Side-chain replacements in a minibinder against a Rieske domain protein

The target is a Rieske 2Fe-2S domain-containing protein from Actinomycetes, and the sequence used may be just one domain of it. The site is a surface of beta strands and adjoining loops, approached by two helices of a 66-residue minibinder.

Target sequence: MRDRVVVGRSADLADGDRLVVDVDGTEIGVFRIGGELYAYGNYCVHAGGPVCQGMIINRVVERLDADGRSLGDAFSDDVHIVCPWHGYEYDLRTGAHPGDPRVRLRDYRVFEQGGEIVVEL

Starting binder: GAEERAERDAREYKKIAKKNRDFFRNLLEAGSPKTLRRIFKSQVLKAGVKDTSREAFEIFLDLLRQ

In silico complex, binder last:
Amino acid sequence: MRDRVVVGRSADLADGDRLVVDVDGTEIGVFRIGGELYAYGNYCVHAGGPVCQGMIINRVVERLDADGRSLGDAFSDDVHIVCPWHGYEYDLRTGAHPGDPRVRLRDYRVFEQGGEIVVEL
Amino acid sequence: GAEERAERDAREYKKIAKKNRDFFRNLLEAGSPKTLRRIFKSQVLKAGVKDTSREAFEIFLDLLRQ
């Protein structure tokens, strides 16, 4: 049986925000992205840095025309968390490093129930 | 004009650098200039500034080193 822990209220976590909580000795970051919740361990695969306290960014891509000429930089739909120690990036919807999807954060089930945010360990 | 736009852009670079100084300095010292530039572009575009050129990035780096 997996433990379920209430980590906050739905109303306190706005879209684009995170909360970082200590759940029985495990630090977990909970993110709301596009209305959906995602939860990851606060432990960067690279060197153990506090990845969930990093910077949330939308990935920027260079748009090219058919001739390969730049149309400028624009935001993509991808949202990443960037670890504050060495800048390792992870896709917040999957937990995976975009350069190697086998490198990924420990994820946790998270859902809303009765106005509360619940993480399953 | 162009001079007024450049001054406005530089003020935005300064705000971004100041707001997240420790984060950016850690990345600068850790030695991934590609990641640092990617974050610079994202933050600058988020602030509504279009100039994400290498010259703009060098101005930003100078501000971080102050």

All structures and binding outcomes here are computed predictions, not laboratory measurements. Each mutant carries one binder replacement and is compared with the template, meaning the best design so far.

The replacement p.Ser42Tyr, in helix 2, appears to improve predicted binding. Ser42 lies against target Ile57 and hydrogen bonds to the backbone of Asn58. Tyrosine gives up that bond but rests against Ile57, Asn58 and Phe75, so the ring probably covers surface that serine is too small to reach. Elsewhere, binder Thr35 gains a hydrogen bond to target Glu89, while binder Lys41 loses its salt bridge to target Asp73. This mutant becomes the template.

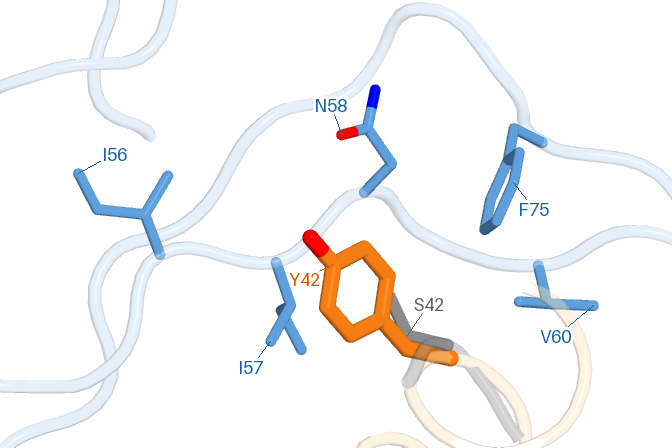
Binder p.Ser42Tyr near target Ile57, Asn58 and Phe75, with the old side chain in gray, the new one in orange and target residues in blue. Only one of the repeated predictions is pictured each time, with dashes for its possible hydrogen bonds; the description keeps to bonds found in a majority of the models.

Against the template, p.Ile39Val is predicted to leave binding about unchanged. Ile39, in helix 2, touches target Met55 and Val82, and valine keeps both and also meets Ile57. A slightly smaller branched side chain seems to suit this hydrophobic patch about equally well. The template keeps isoleucine.

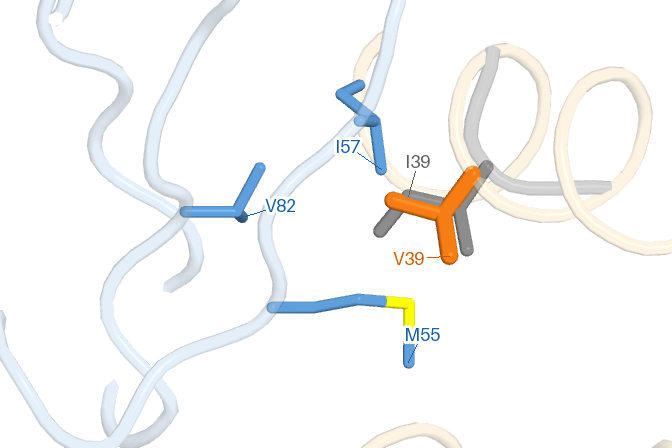
Binder p.Ile39Val with target Met55, Ile57 and Val82.

After p.Phe23Lys, the binder is expected to show a large loss in affinity. Phe23, in helix 1, spreads across target Gly54, Met55, Val82, Cys83 and Pro84, whereas lysine reaches only Met55. Binder Asn26 also loses its hydrogen bond to the target Pro84 backbone, and binder Leu27 leaves target Gly87. A flexible, charged chain is presumably a poor cover for this largely nonpolar surface. Phe23 stays.

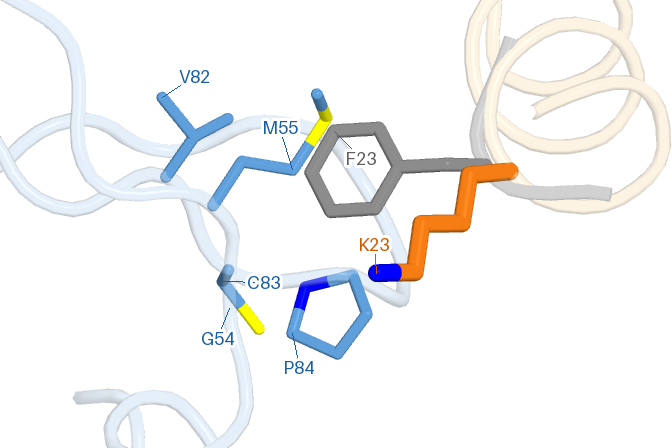
Binder p.Phe23Lys with target Gly54, Met55, Val82, Cys83 and Pro84.

The modeled complex suggests that p.Tyr42Arg greatly loosens binding. Tyrosine sits against target Ile57, Asn58 and Phe75, but with arginine the binder cannot be placed reliably, so there are no new contacts to interpret. The likely problem is trading an aromatic ring for a charge beside hydrophobic side chains. Tyr42 stays.

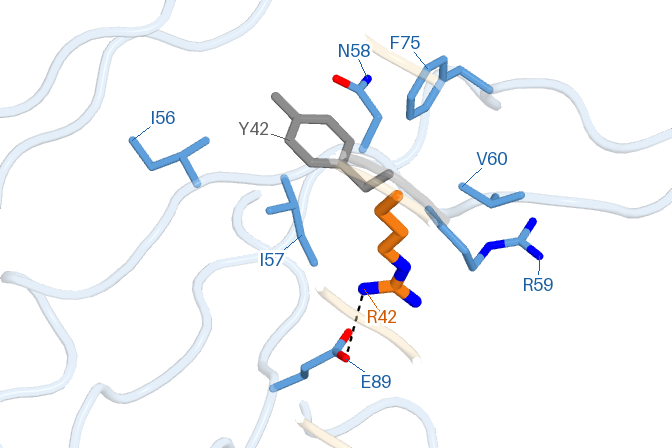
Binder p.Tyr42Arg near target Ile57, Asn58 and Phe75.

The p.Ile39Phe change is predicted to hurt binding badly. In place of isoleucine's fit against target Met55 and Val82, there is no trustworthy bound arrangement. Since valine is tolerated, the space probably takes a compact side chain but not a rigid ring. The mutant is dropped.

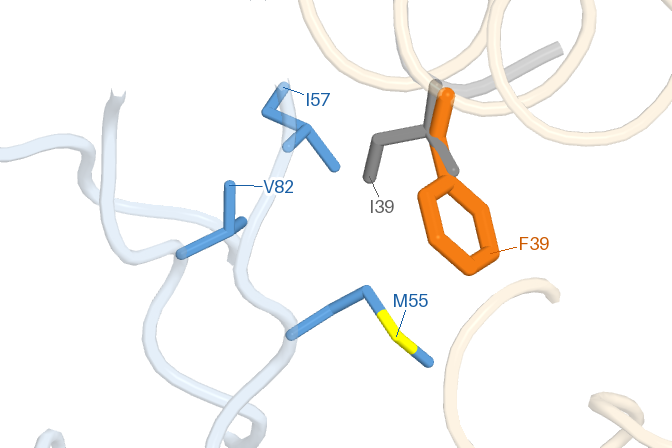
Binder p.Ile39Phe with target Met55, Ile57 and Val82.

The replacement p.Phe23Thr appears to impair predicted binding. Like lysine, threonine keeps only target Met55 from the patch that phenylalanine covers, and binder Leu27 again loses target Gly87. A new contact between binder Thr35 and target Val82 does not make up for it. Threonine is uncharged, which suggests that losing the broad ring is costly in itself. The template is unchanged.

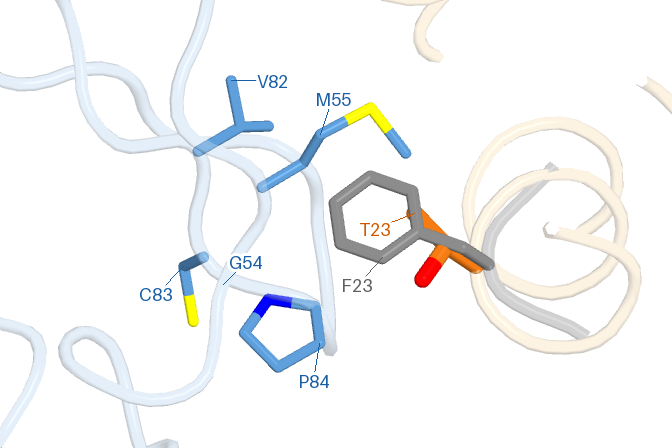
Binder p.Phe23Thr with target Gly54, Met55, Val82, Cys83 and Pro84.

Compared with the template, p.Ile39Arg is predicted to make a far poorer binder. As with phenylalanine, the position of the binder becomes too uncertain to read contacts from. Arginine is long as well as charged, and either property could be unwelcome against target Met55 and Val82. Ile39 stays.

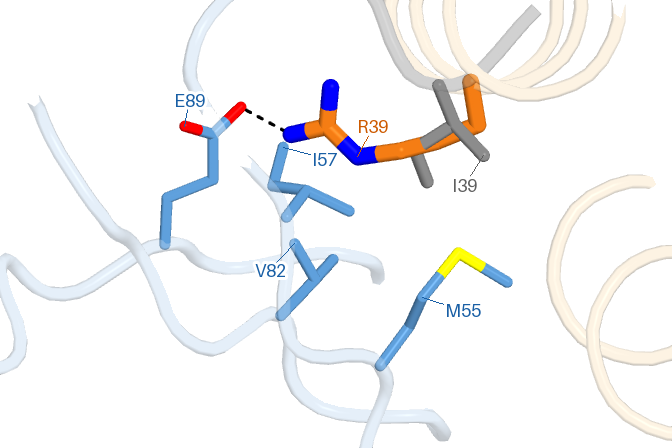
Binder p.Ile39Arg with target Met55, Ile57, Val82 and Glu89.

With p.Arg38His, the binder is expected to gain affinity over the template. Arg38, in helix 2, forms a salt bridge with target Glu89. Histidine holds Glu89 by a hydrogen bond instead, makes another to the backbone of target Val60, and nestles against Ile57, Arg59 and Val60. Binder Lys41 also recovers its salt bridge to target Asp73. A compact ring that can both pack and hydrogen bond seems to be worth more here than the original charge pair. This mutant becomes the template, carrying His38 and Tyr42.

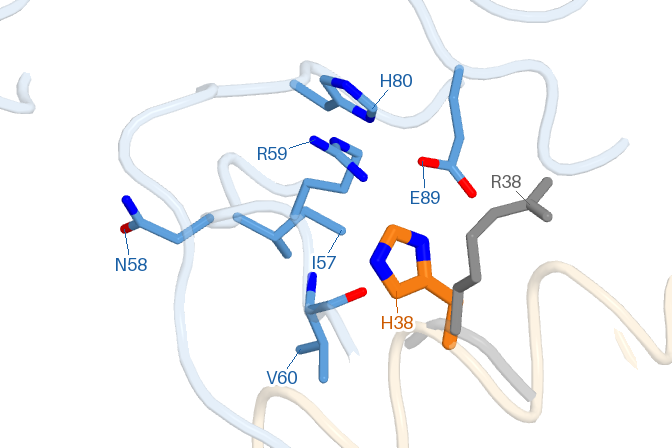
Binder p.Arg38His near target Ile57, Arg59, Val60 and Glu89.

Modeling suggests that p.Lys34Arg leaves binding essentially as it is. Neither side chain at this helix 2 position makes lasting contact with the target, and the positive charge is conserved. Binder Leu27 picks up target His86 without evident benefit. Lys34 stays.

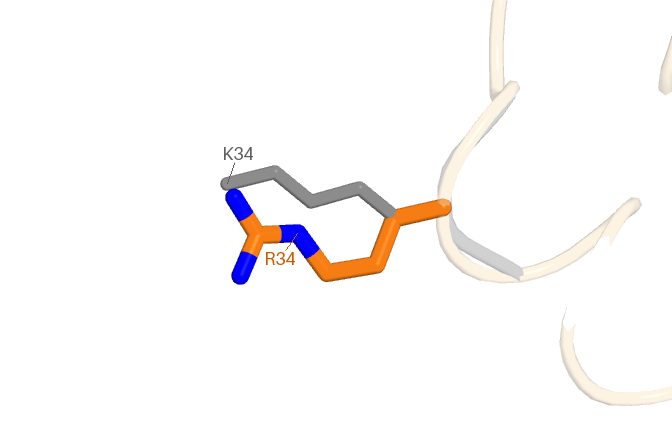
Binder p.Lys34Arg, with no target residue close enough to be drawn.

The p.Lys46Trp change is predicted to hurt binding severely. Lys46, in helix 2, only grazes target Phe75, while tryptophan settles against it, and binder Leu27 gains target His86. The contacts do not explain the loss, and they show that an added aromatic contact need not mean a better design. The mutant is dropped.

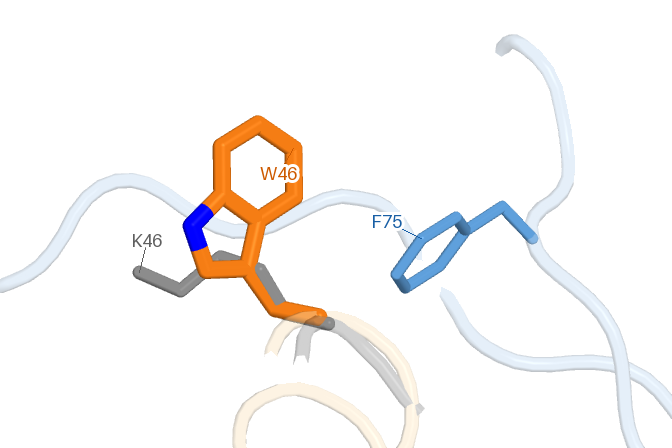
Binder p.Lys46Trp with target Phe75.

The replacement p.Asn26Leu appears to weaken predicted binding. Asn26, in helix 1, hydrogen bonds to the backbone of target Pro84. Leucine's side chain cannot do so and merely brushes Pro84 and Trp85, and binder Leu27 loses target Gly87 as well. The mutant seems to give up contact along this target loop with little in return. Asn26 stays.

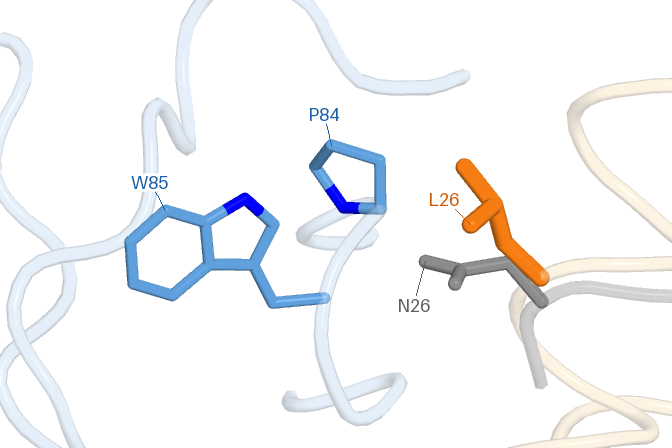
Binder p.Asn26Leu with target Pro84 and Trp85.

Against the template, p.Pro33Leu is predicted to give a better binder. Neither residue keeps a steady contact with the target, so the contacts offer no explanation. The position is at the start of helix 2, and an effect on local backbone shape is possible, but that is a guess. The mutant becomes the template, adding Leu33 to His38 and Tyr42.

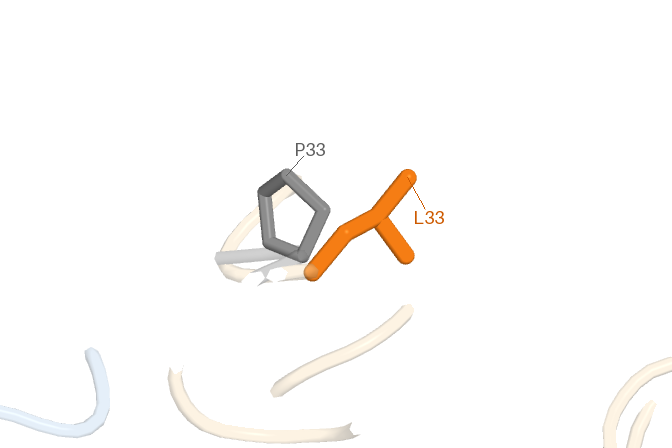
Binder p.Pro33Leu, with no target residue close enough to be drawn.

After p.Thr52Gln, the binder is expected to lose a great deal of affinity. Thr52, in a binder loop, hydrogen bonds to target Asp73, whereas glutamine finds no stable partner on the target. Binder Leu45 also loses target Ala74, although binder Phe24 gains target Met55. Glutamine can donate hydrogen bonds too, so the short reach of threonine's hydroxyl is probably what fits. Thr52 stays.

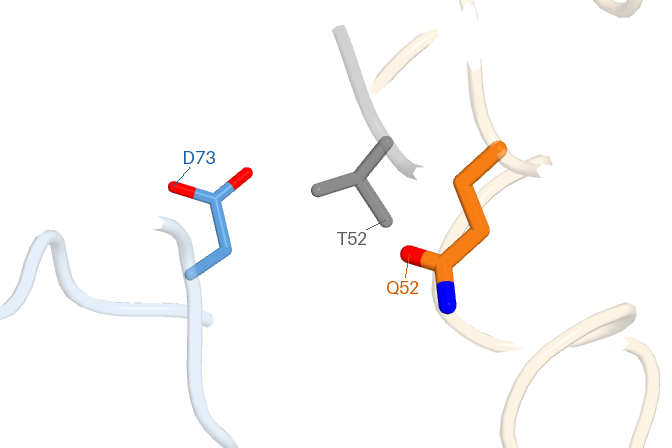
Binder p.Thr52Gln with target Asp73.

The modeled complex suggests that p.Lys41Arg loosens binding. Lys41, in helix 2, lies against target Val60 and Asp73 and forms a salt bridge with the latter. Arginine keeps the bridge and the Val60 contact, but no longer packs against Asp73. Binder His38, a helical turn away, loses its contacts with target Ile57 and Arg59 and its bond to the Val60 backbone. The bulkier end group may disturb its neighbor even though the charge is preserved. The template keeps lysine.

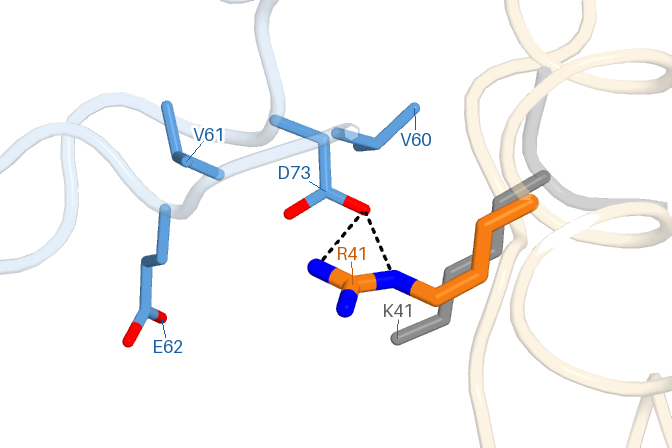
Binder p.Lys41Arg near target Val60, Glu62 and Asp73.

The p.Asn26Arg change is predicted to be roughly neutral for binding. Like leucine, arginine gives up the hydrogen bond to target Pro84 and only skims Pro84 and Trp85, so losing that bond cannot by itself explain the leucine result. Here binder Leu27 is not dislodged from target Gly87, and a polar side chain may better suit this edge of the interface. Asn26 stays.

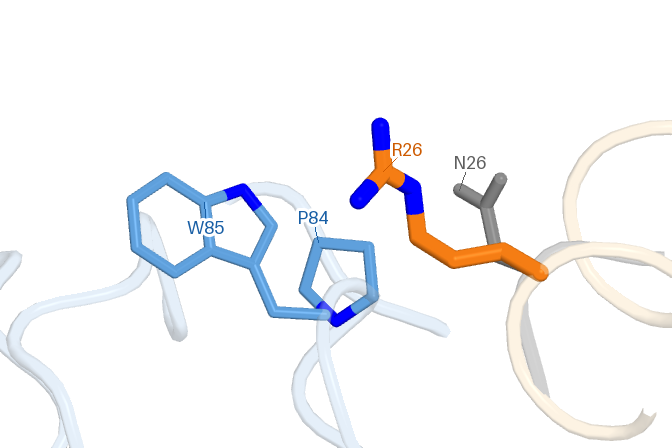
Binder p.Asn26Arg with target Pro84 and Trp85.

The replacement p.Lys41His appears to impair predicted binding greatly. Histidine still touches target Val60, but lysine's salt bridge to Asp73 becomes a hydrogen bond. Binder His38 also loses both its packing and its backbone bond with target Val60. Both replacements at position 41 unsettle His38, and the shorter, mostly neutral histidine also forfeits the charge pair, which may be why it fares worse. Lys41 stays.

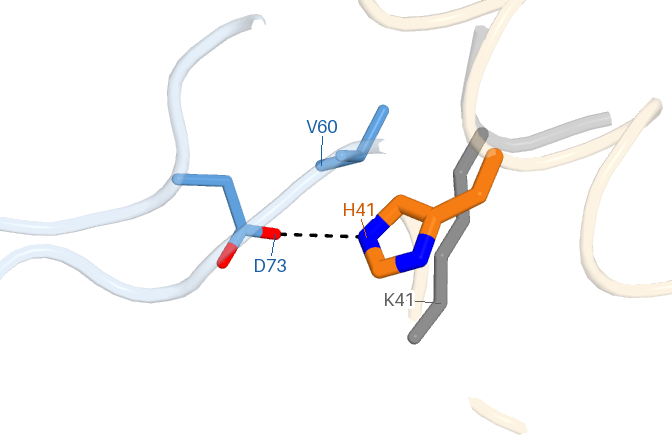
Binder p.Lys41His with target Val60 and Asp73.

The best design overall carries p.Pro33Leu, p.Arg38His and p.Ser42Tyr. It is predicted to bind far better than the starting binder, and its interface is modeled with confidence.

Final binder: GAEERAERDAREYKKIAKKNRDFFRNLLEAGSLKTLRHIFKYQVLKAGVKDTSREAFEIFLDLLRQ

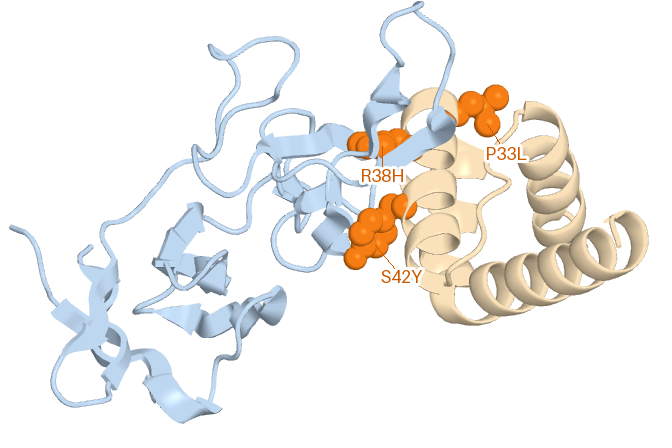
The whole final complex, with the target in pale blue, the binder in pale orange and the side chains that differ from the start as orange spheres.

The predictions favor a hydrophobic center on the binder: a broad ring at position 23 over target Met55, Val82 and Pro84, a compact branched residue (isoleucine or valine) at 39, and tyrosine at 42 against target Ile57 and Phe75. Around that center they favor polar groups of the right size, with binder His38 reaching target Val60 and Glu89, and binder Lys41 and Thr52 both engaging target Asp73. Leucine is preferred to proline at binder position 33 for reasons the contacts do not reveal, while 26 and 34 tolerate arginine.

The binder changes that the predictions disfavor are a positive charge at 23, 39 or 42, a small polar residue at 23, a bulky ring at 39 or 46, leucine at 26, glutamine at 52, and arginine or histidine in place of Lys41.